# Side-chain changes in a minibinder against a CENP-V/GFA protein

The target is a CENP-V/GFA domain-containing protein from Bradyrhizobium. Its binding site combines strands bearing several hydrophobic side chains with neighboring loops and scattered positive charges.

Target sequence: MKYSGRCACGAVCYTIASAPIRGFQCQCSDCQRDTGSGHSSIFVFARSAVSVTGEVREIERTADSGAIKRKGFCPSCGSPIYNKPDEKPEFIGIYVGTLDDASTFKPSVVLFCSRGYAWDHLDPEIPKLPEWHPGSR

Starting binder, a helical design of 87 residues: NLFKERAKRFFEKVGERLGADAERLFQLFKNGEADKAFFSLFAKHSLNEVLDVLDEVAKELPPEEAEAAEVFIDEAVDQHDIIEALQ

The binder's helix 3 lies against target S108, V109 and P127, while helix 5 meets target F24, F91 and W132. None of these binders has been made or tested; all structures and outcomes are predictions. Each step changes the parent, meaning the best design so far, and is compared with it.

## Step 1: L47Y and E84G

Binder L47, in helix 4, touches target G135, and binder E84, in helix 5, rests against target W132 and P134. The pair is superior by the score and is carried forward.

Y47 meets target H133, while G84 only grazes target W132. A ring may suit this loop, or removing a charge beside nonpolar residues may help, but the effects cannot be separated.

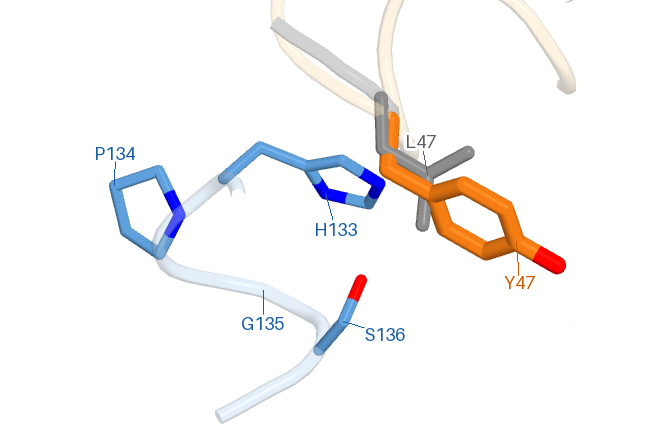
Binder L47Y beside target H133 to S136, with the old side chain gray, the new one orange and target residues blue. The close-ups each come from a single predicted structure, whose polar contacts are dashed; the text goes by what most predictions agree on, which may be fewer bonds.

## Step 2: L86F

Near the end of helix 5, binder L86 sits against target F24, V44, N83 and P85. With phenylalanine, the design is predicted to bind more tightly and becomes the parent.

F86 loses a backbone hydrogen bond to target N83, but keeps those neighbors and also reaches target F91, I92 and G93. The larger ring probably fills this mostly hydrophobic patch more completely.

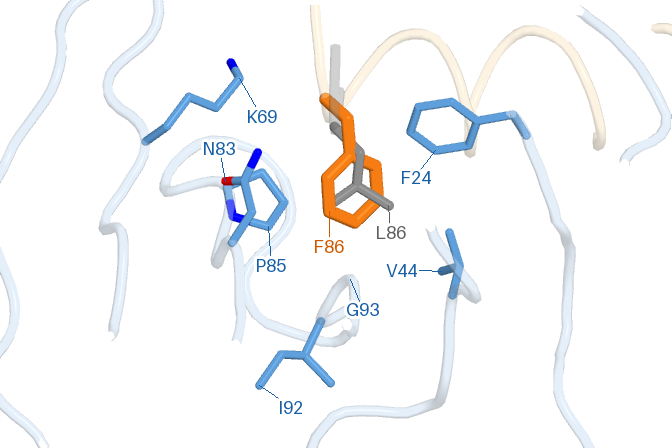
Binder L86F among target F24, V44, N83, P85, I92 and G93.

## Step 3: I73D and A85M

In helix 5, binder I73 brushes target R137. Binder A85 lies against target P85 and K88, and its backbone hydrogen-bonds to target K69. The variant is far less likely to bind, by the model, and is dropped.

Its placement is too uncertain to read contacts. Aspartate may destabilize the helix, or methionine may crowd the interface.

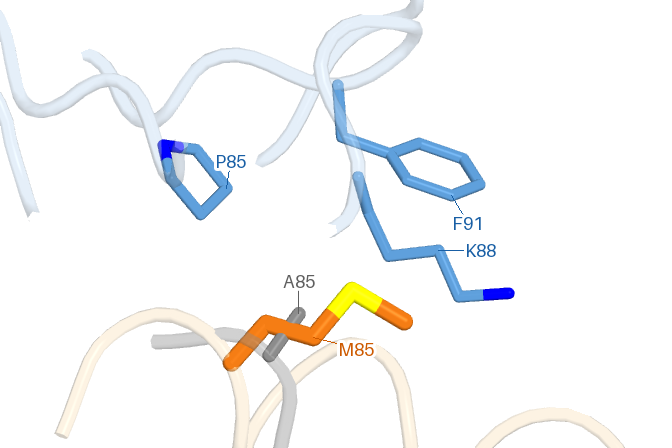
Binder A85M near target P85, K88 and F91.

## Step 4: E33Y

E33, in a binder loop, forms a salt bridge with target K106. The tyrosine variant is predicted to bind more weakly, so E33 stays.

Y33 finds no lasting partner. Losing the charge pair is the likely cost, although binder F42 also loses contact with target W132.

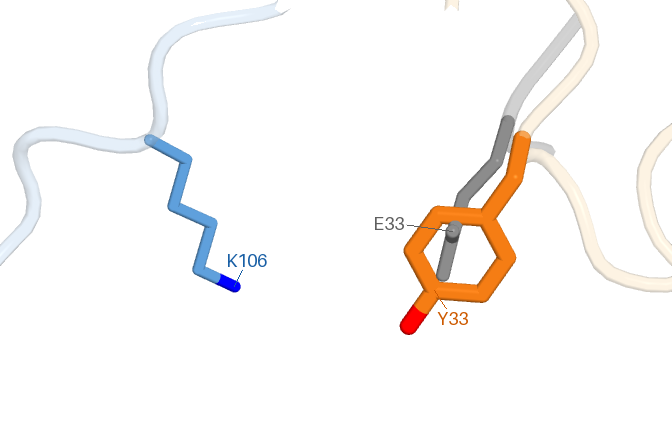
Binder E33Y beside target K106.

## Step 5: Y47W and V77F

In the current parent, binder Y47 touches target G135 and S136, and V77, in binder helix 5, touches target R137. The score is about level, and the parent stands.

W47 meets target H133 and G135, and F77 meets target S136 and R137. Binder F42 loses its contacts, so gains and losses may cancel.

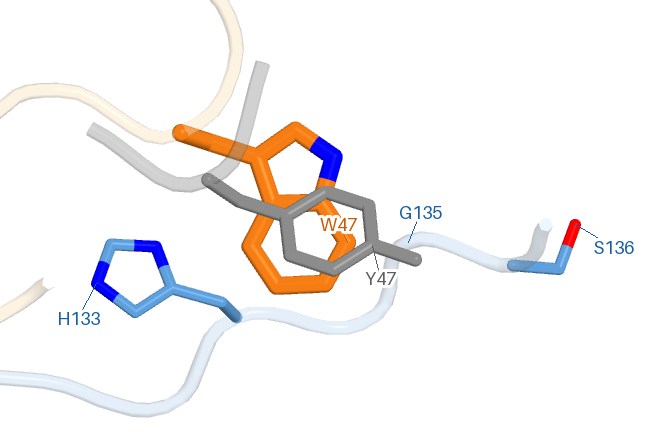
Binder Y47W near target H133, G135 and S136, with the old binder overlaid on the new pose.

## Step 6: K36W and H80L

Binder K36, in helix 3, touches target P127 and lies near the like charge of target K106. Binder H80, in helix 5, contacts target W132 and P134 and hydrogen-bonds to the backbone of target H133. The pair is far inferior by the score and is discarded.

W36 lies on target S108 and V109, while L80 keeps only target W132. Leucine's side chain cannot form the hydrogen bond, a plausible cost, but the bulky tryptophan may also contribute.

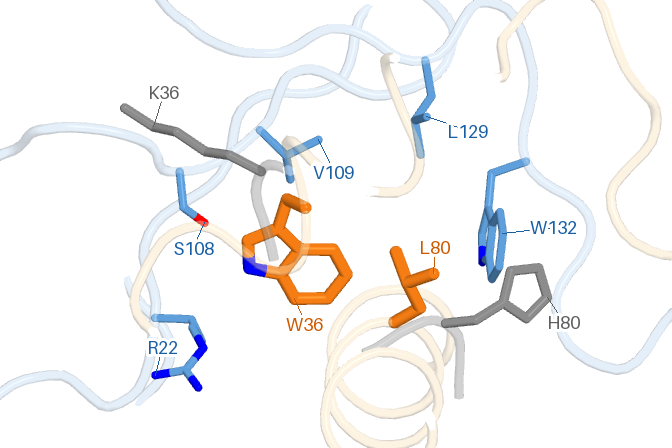
Binder K36W and H80L near target S108, V109 and W132, with the old binder overlaid on the new pose.

## Step 7: F39L and E70Q

Binder F39, in helix 3, spans target S108, V109, P127 and L129, whereas binder E70, in helix 5, has no regular partner. The variant is predicted to bind much more weakly, and neither change is kept.

L39 retains just target V109 and P127, nearby binder residues lose contacts, and Q70 skims target R137. Loss of the ring seems the likelier cause, though it is not isolated.

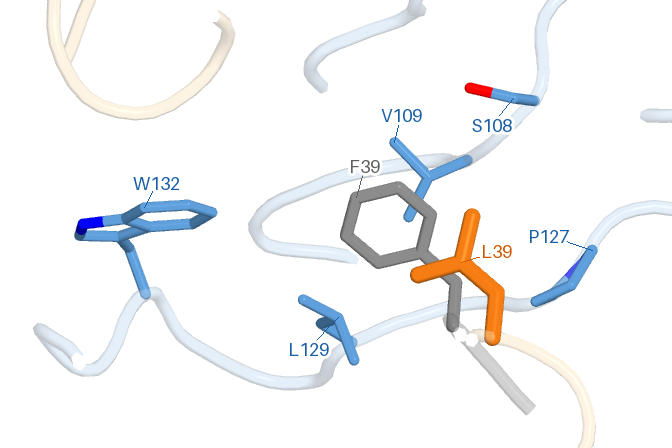
Binder F39L among target S108, V109, P127, L129 and W132.

## Step 8: F39I and F86L

Binder F39 covers the target surface around V109 and P127, and binder F86 occupies the patch around target F24 and V44. By the model, this variant is much less likely to bind, so both rings stay.

No reliable placement emerges. Reversing step 2 probably accounts for part of the loss, and isoleucine may add to it, being smaller than phenylalanine and branched near the backbone.

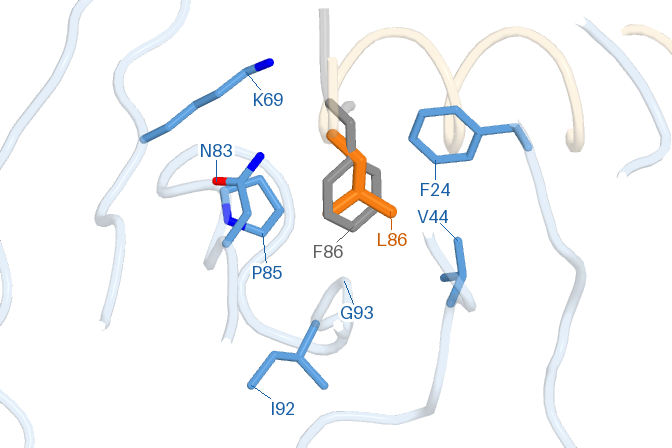
Binder F86L among target F24, V44, N83, P85, I92 and G93.

## Step 9: Q79A

Binder Q79, in helix 5, leans on target R22. The alanine variant is superior by the score and becomes the parent.

A79 still touches R22, which gains a salt bridge with binder D35 and a contact with binder I83. D35 also hydrogen-bonds to target S108. The shorter side chain may give the arginine room to settle among these partners.

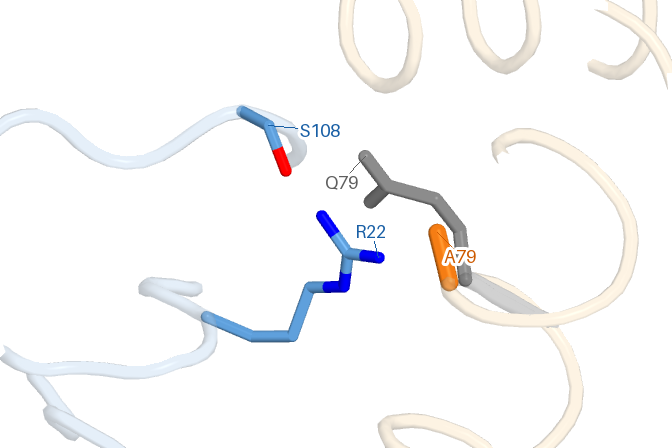
Binder Q79A near target R22 and S108.

## Step 10: S40A and N48F

Binder S40, in helix 3, rests on target P127, and binder N48, in helix 4, just reaches target S136. Predicted binding is essentially unchanged, and the parent remains.

A40 only brushes P127, and F48 makes no consistent contact, so the added ring apparently has nothing to cover.

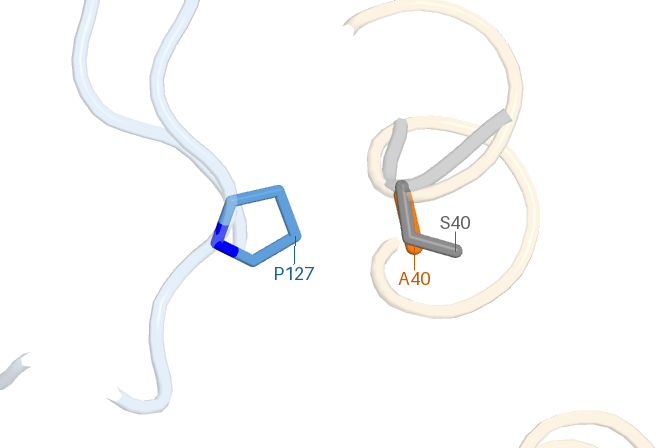
Binder S40A beside target P127.

## Step 11: Q87I

The binder's C-terminal Q87 touches target L111 and W132. Isoleucine is comparable by the score and is not adopted.

I87 keeps both neighbors, adds target F112 and makes a backbone hydrogen bond to target K69. The contacts do not explain why no gain follows.

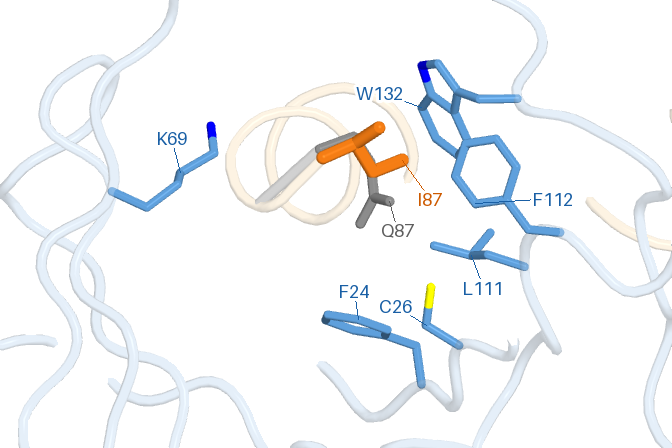
Binder Q87I near target K69, L111, F112 and W132.

## Step 12: Q87F

Binder Q87, still against target L111 and W132, now becomes phenylalanine. The design is about as likely to bind, by the model, and glutamine stays.

F87 contacts target F24, C26, L111 and F112, and its backbone hydrogen-bonds to target S65. These gains may be offset as binder A85 loses its bond to target K69 and binder F86 leaves target F91.

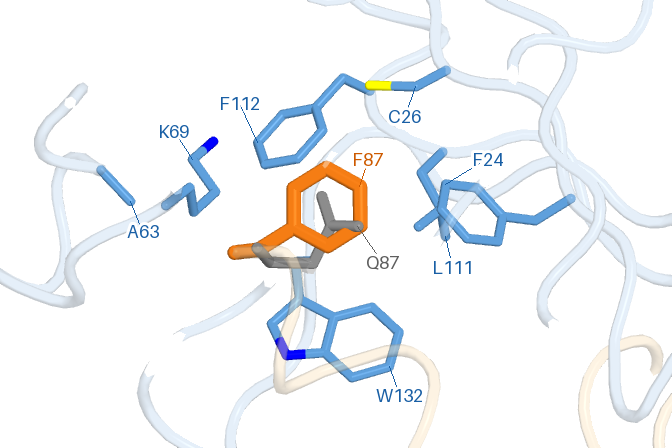
Binder Q87F near target F24, C26, L111 and F112.

## Step 13: Q87D

Aspartate puts a charged side chain where binder Q87 meets target L111 and W132. The score hardly moves, and the parent is retained.

D87 forms a salt bridge with target K69 and touches target F112 and W132. Such different residues may fare alike because a chain end can rearrange easily.

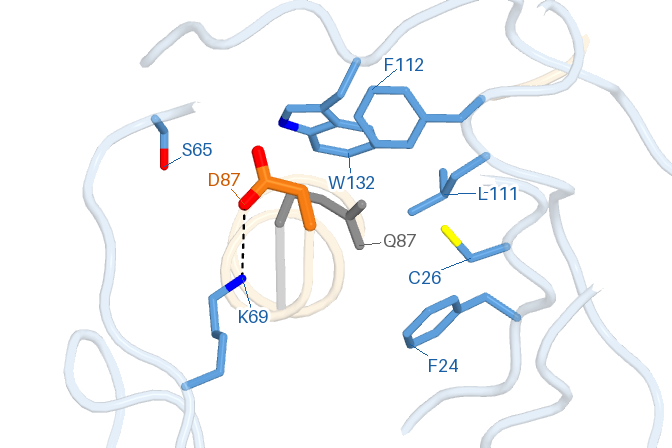
Binder Q87D near target K69, F112 and W132.

## Step 14: K36R and I82E

Binder K36 now touches target S108 and P127, while binder I82, in helix 5, touches target R22 and F91. Predicted binding is similar, and neither change is kept.

R36 adds contact with target K106 and a hydrogen bond to the backbone of target P107. E82 touches target I21 and F91 and pairs with R22, but binder D78 loses its own bridge to R22, suggesting an even trade.

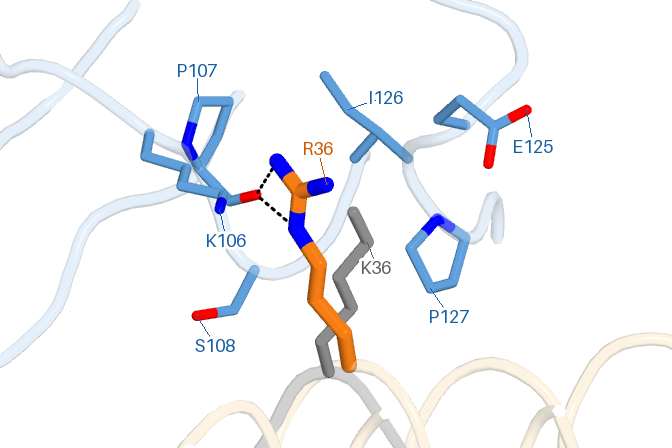
Binder K36R, made together with I82E, near target K106, P107, S108 and P127.

## Step 15: K36R

Here binder K36, against target S108 and P127, changes alone. The variant is level with the parent by the score and is set aside.

R36 again bonds to target P107, but lies near the positive target K106, and binder D35 loses its hydrogen bond to target S108. These effects may balance. Comparison with step 14 suggests that I82E is also roughly neutral.

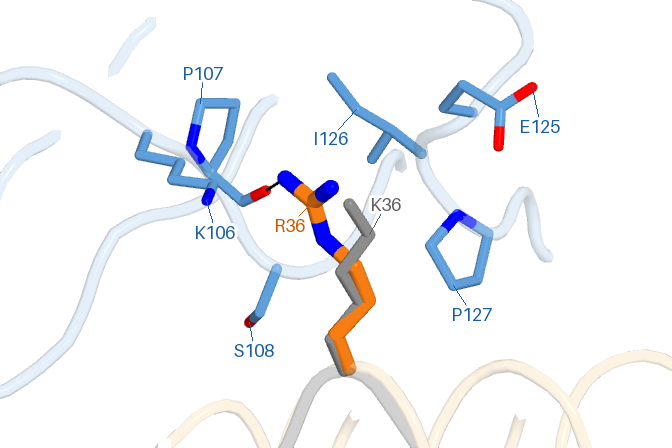
Binder K36R near target K106, P107, S108 and P127.

## Step 16: F42L

Binder F42, in helix 3, lies against target L129. The leucine variant is predicted to bind more tightly and is kept.

L42 touches the same residue, so the contacts leave the gain unexplained. The smaller side chain may simply fit more comfortably.

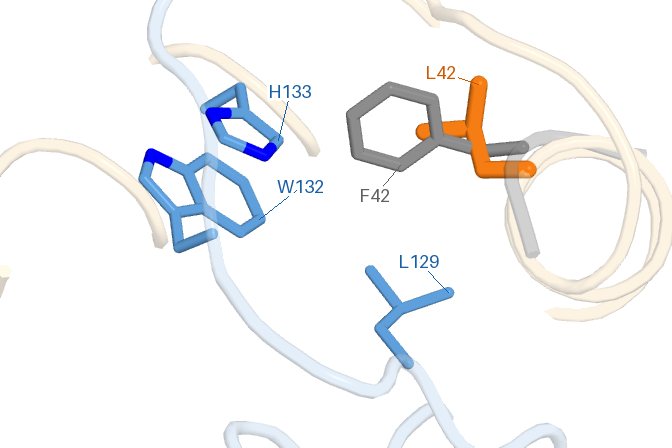
Binder F42L near target L129, W132 and H133.

## The resulting design

The best design carries F42L, L47Y, Q79A, E84G and L86F. It is far superior to the start by the score, and its interface is predicted with confidence.

Sequence: NLFKERAKRFFEKVGERLGADAERLFQLFKNGEADKAFFSLLAKHSYNEVLDVLDEVAKELPPEEAEAAEVFIDEAVDAHDIIGAFQ

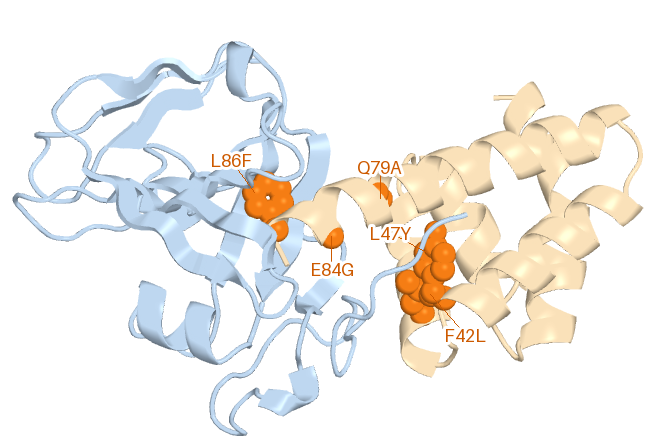
The whole complex, with the target pale blue, the binder pale orange and side chains that differ from the start as orange spheres.

## What this target wants from a binder

The predictions favor an interface carried by binder helices 3 and 5. Phenylalanine at binder position 86 suits the patch around target F24, V44 and F91, with binder I83 packed alongside. They also favor keeping binder F39 over target V109 and P127, and binder H80 beside target W132, though that evidence comes from paired changes. Elsewhere in the binder, smaller residues do better: alanine at 79 and leucine at 42. Y47 and G84 are favored as a pair.

In the modelled complex, acidic residues meet the target's arginines: binder D35, E75 and D78 pair with R22, and binder D55, E70 and D74 with R137. Binder position 87 accepts varied chemistry without predicted gain.

The predictions disfavor tyrosine in place of binder E33 and, much more strongly, the pairs I73D with A85M, K36W with H80L, and both combinations that replace the ring of F39 with an aliphatic side chain.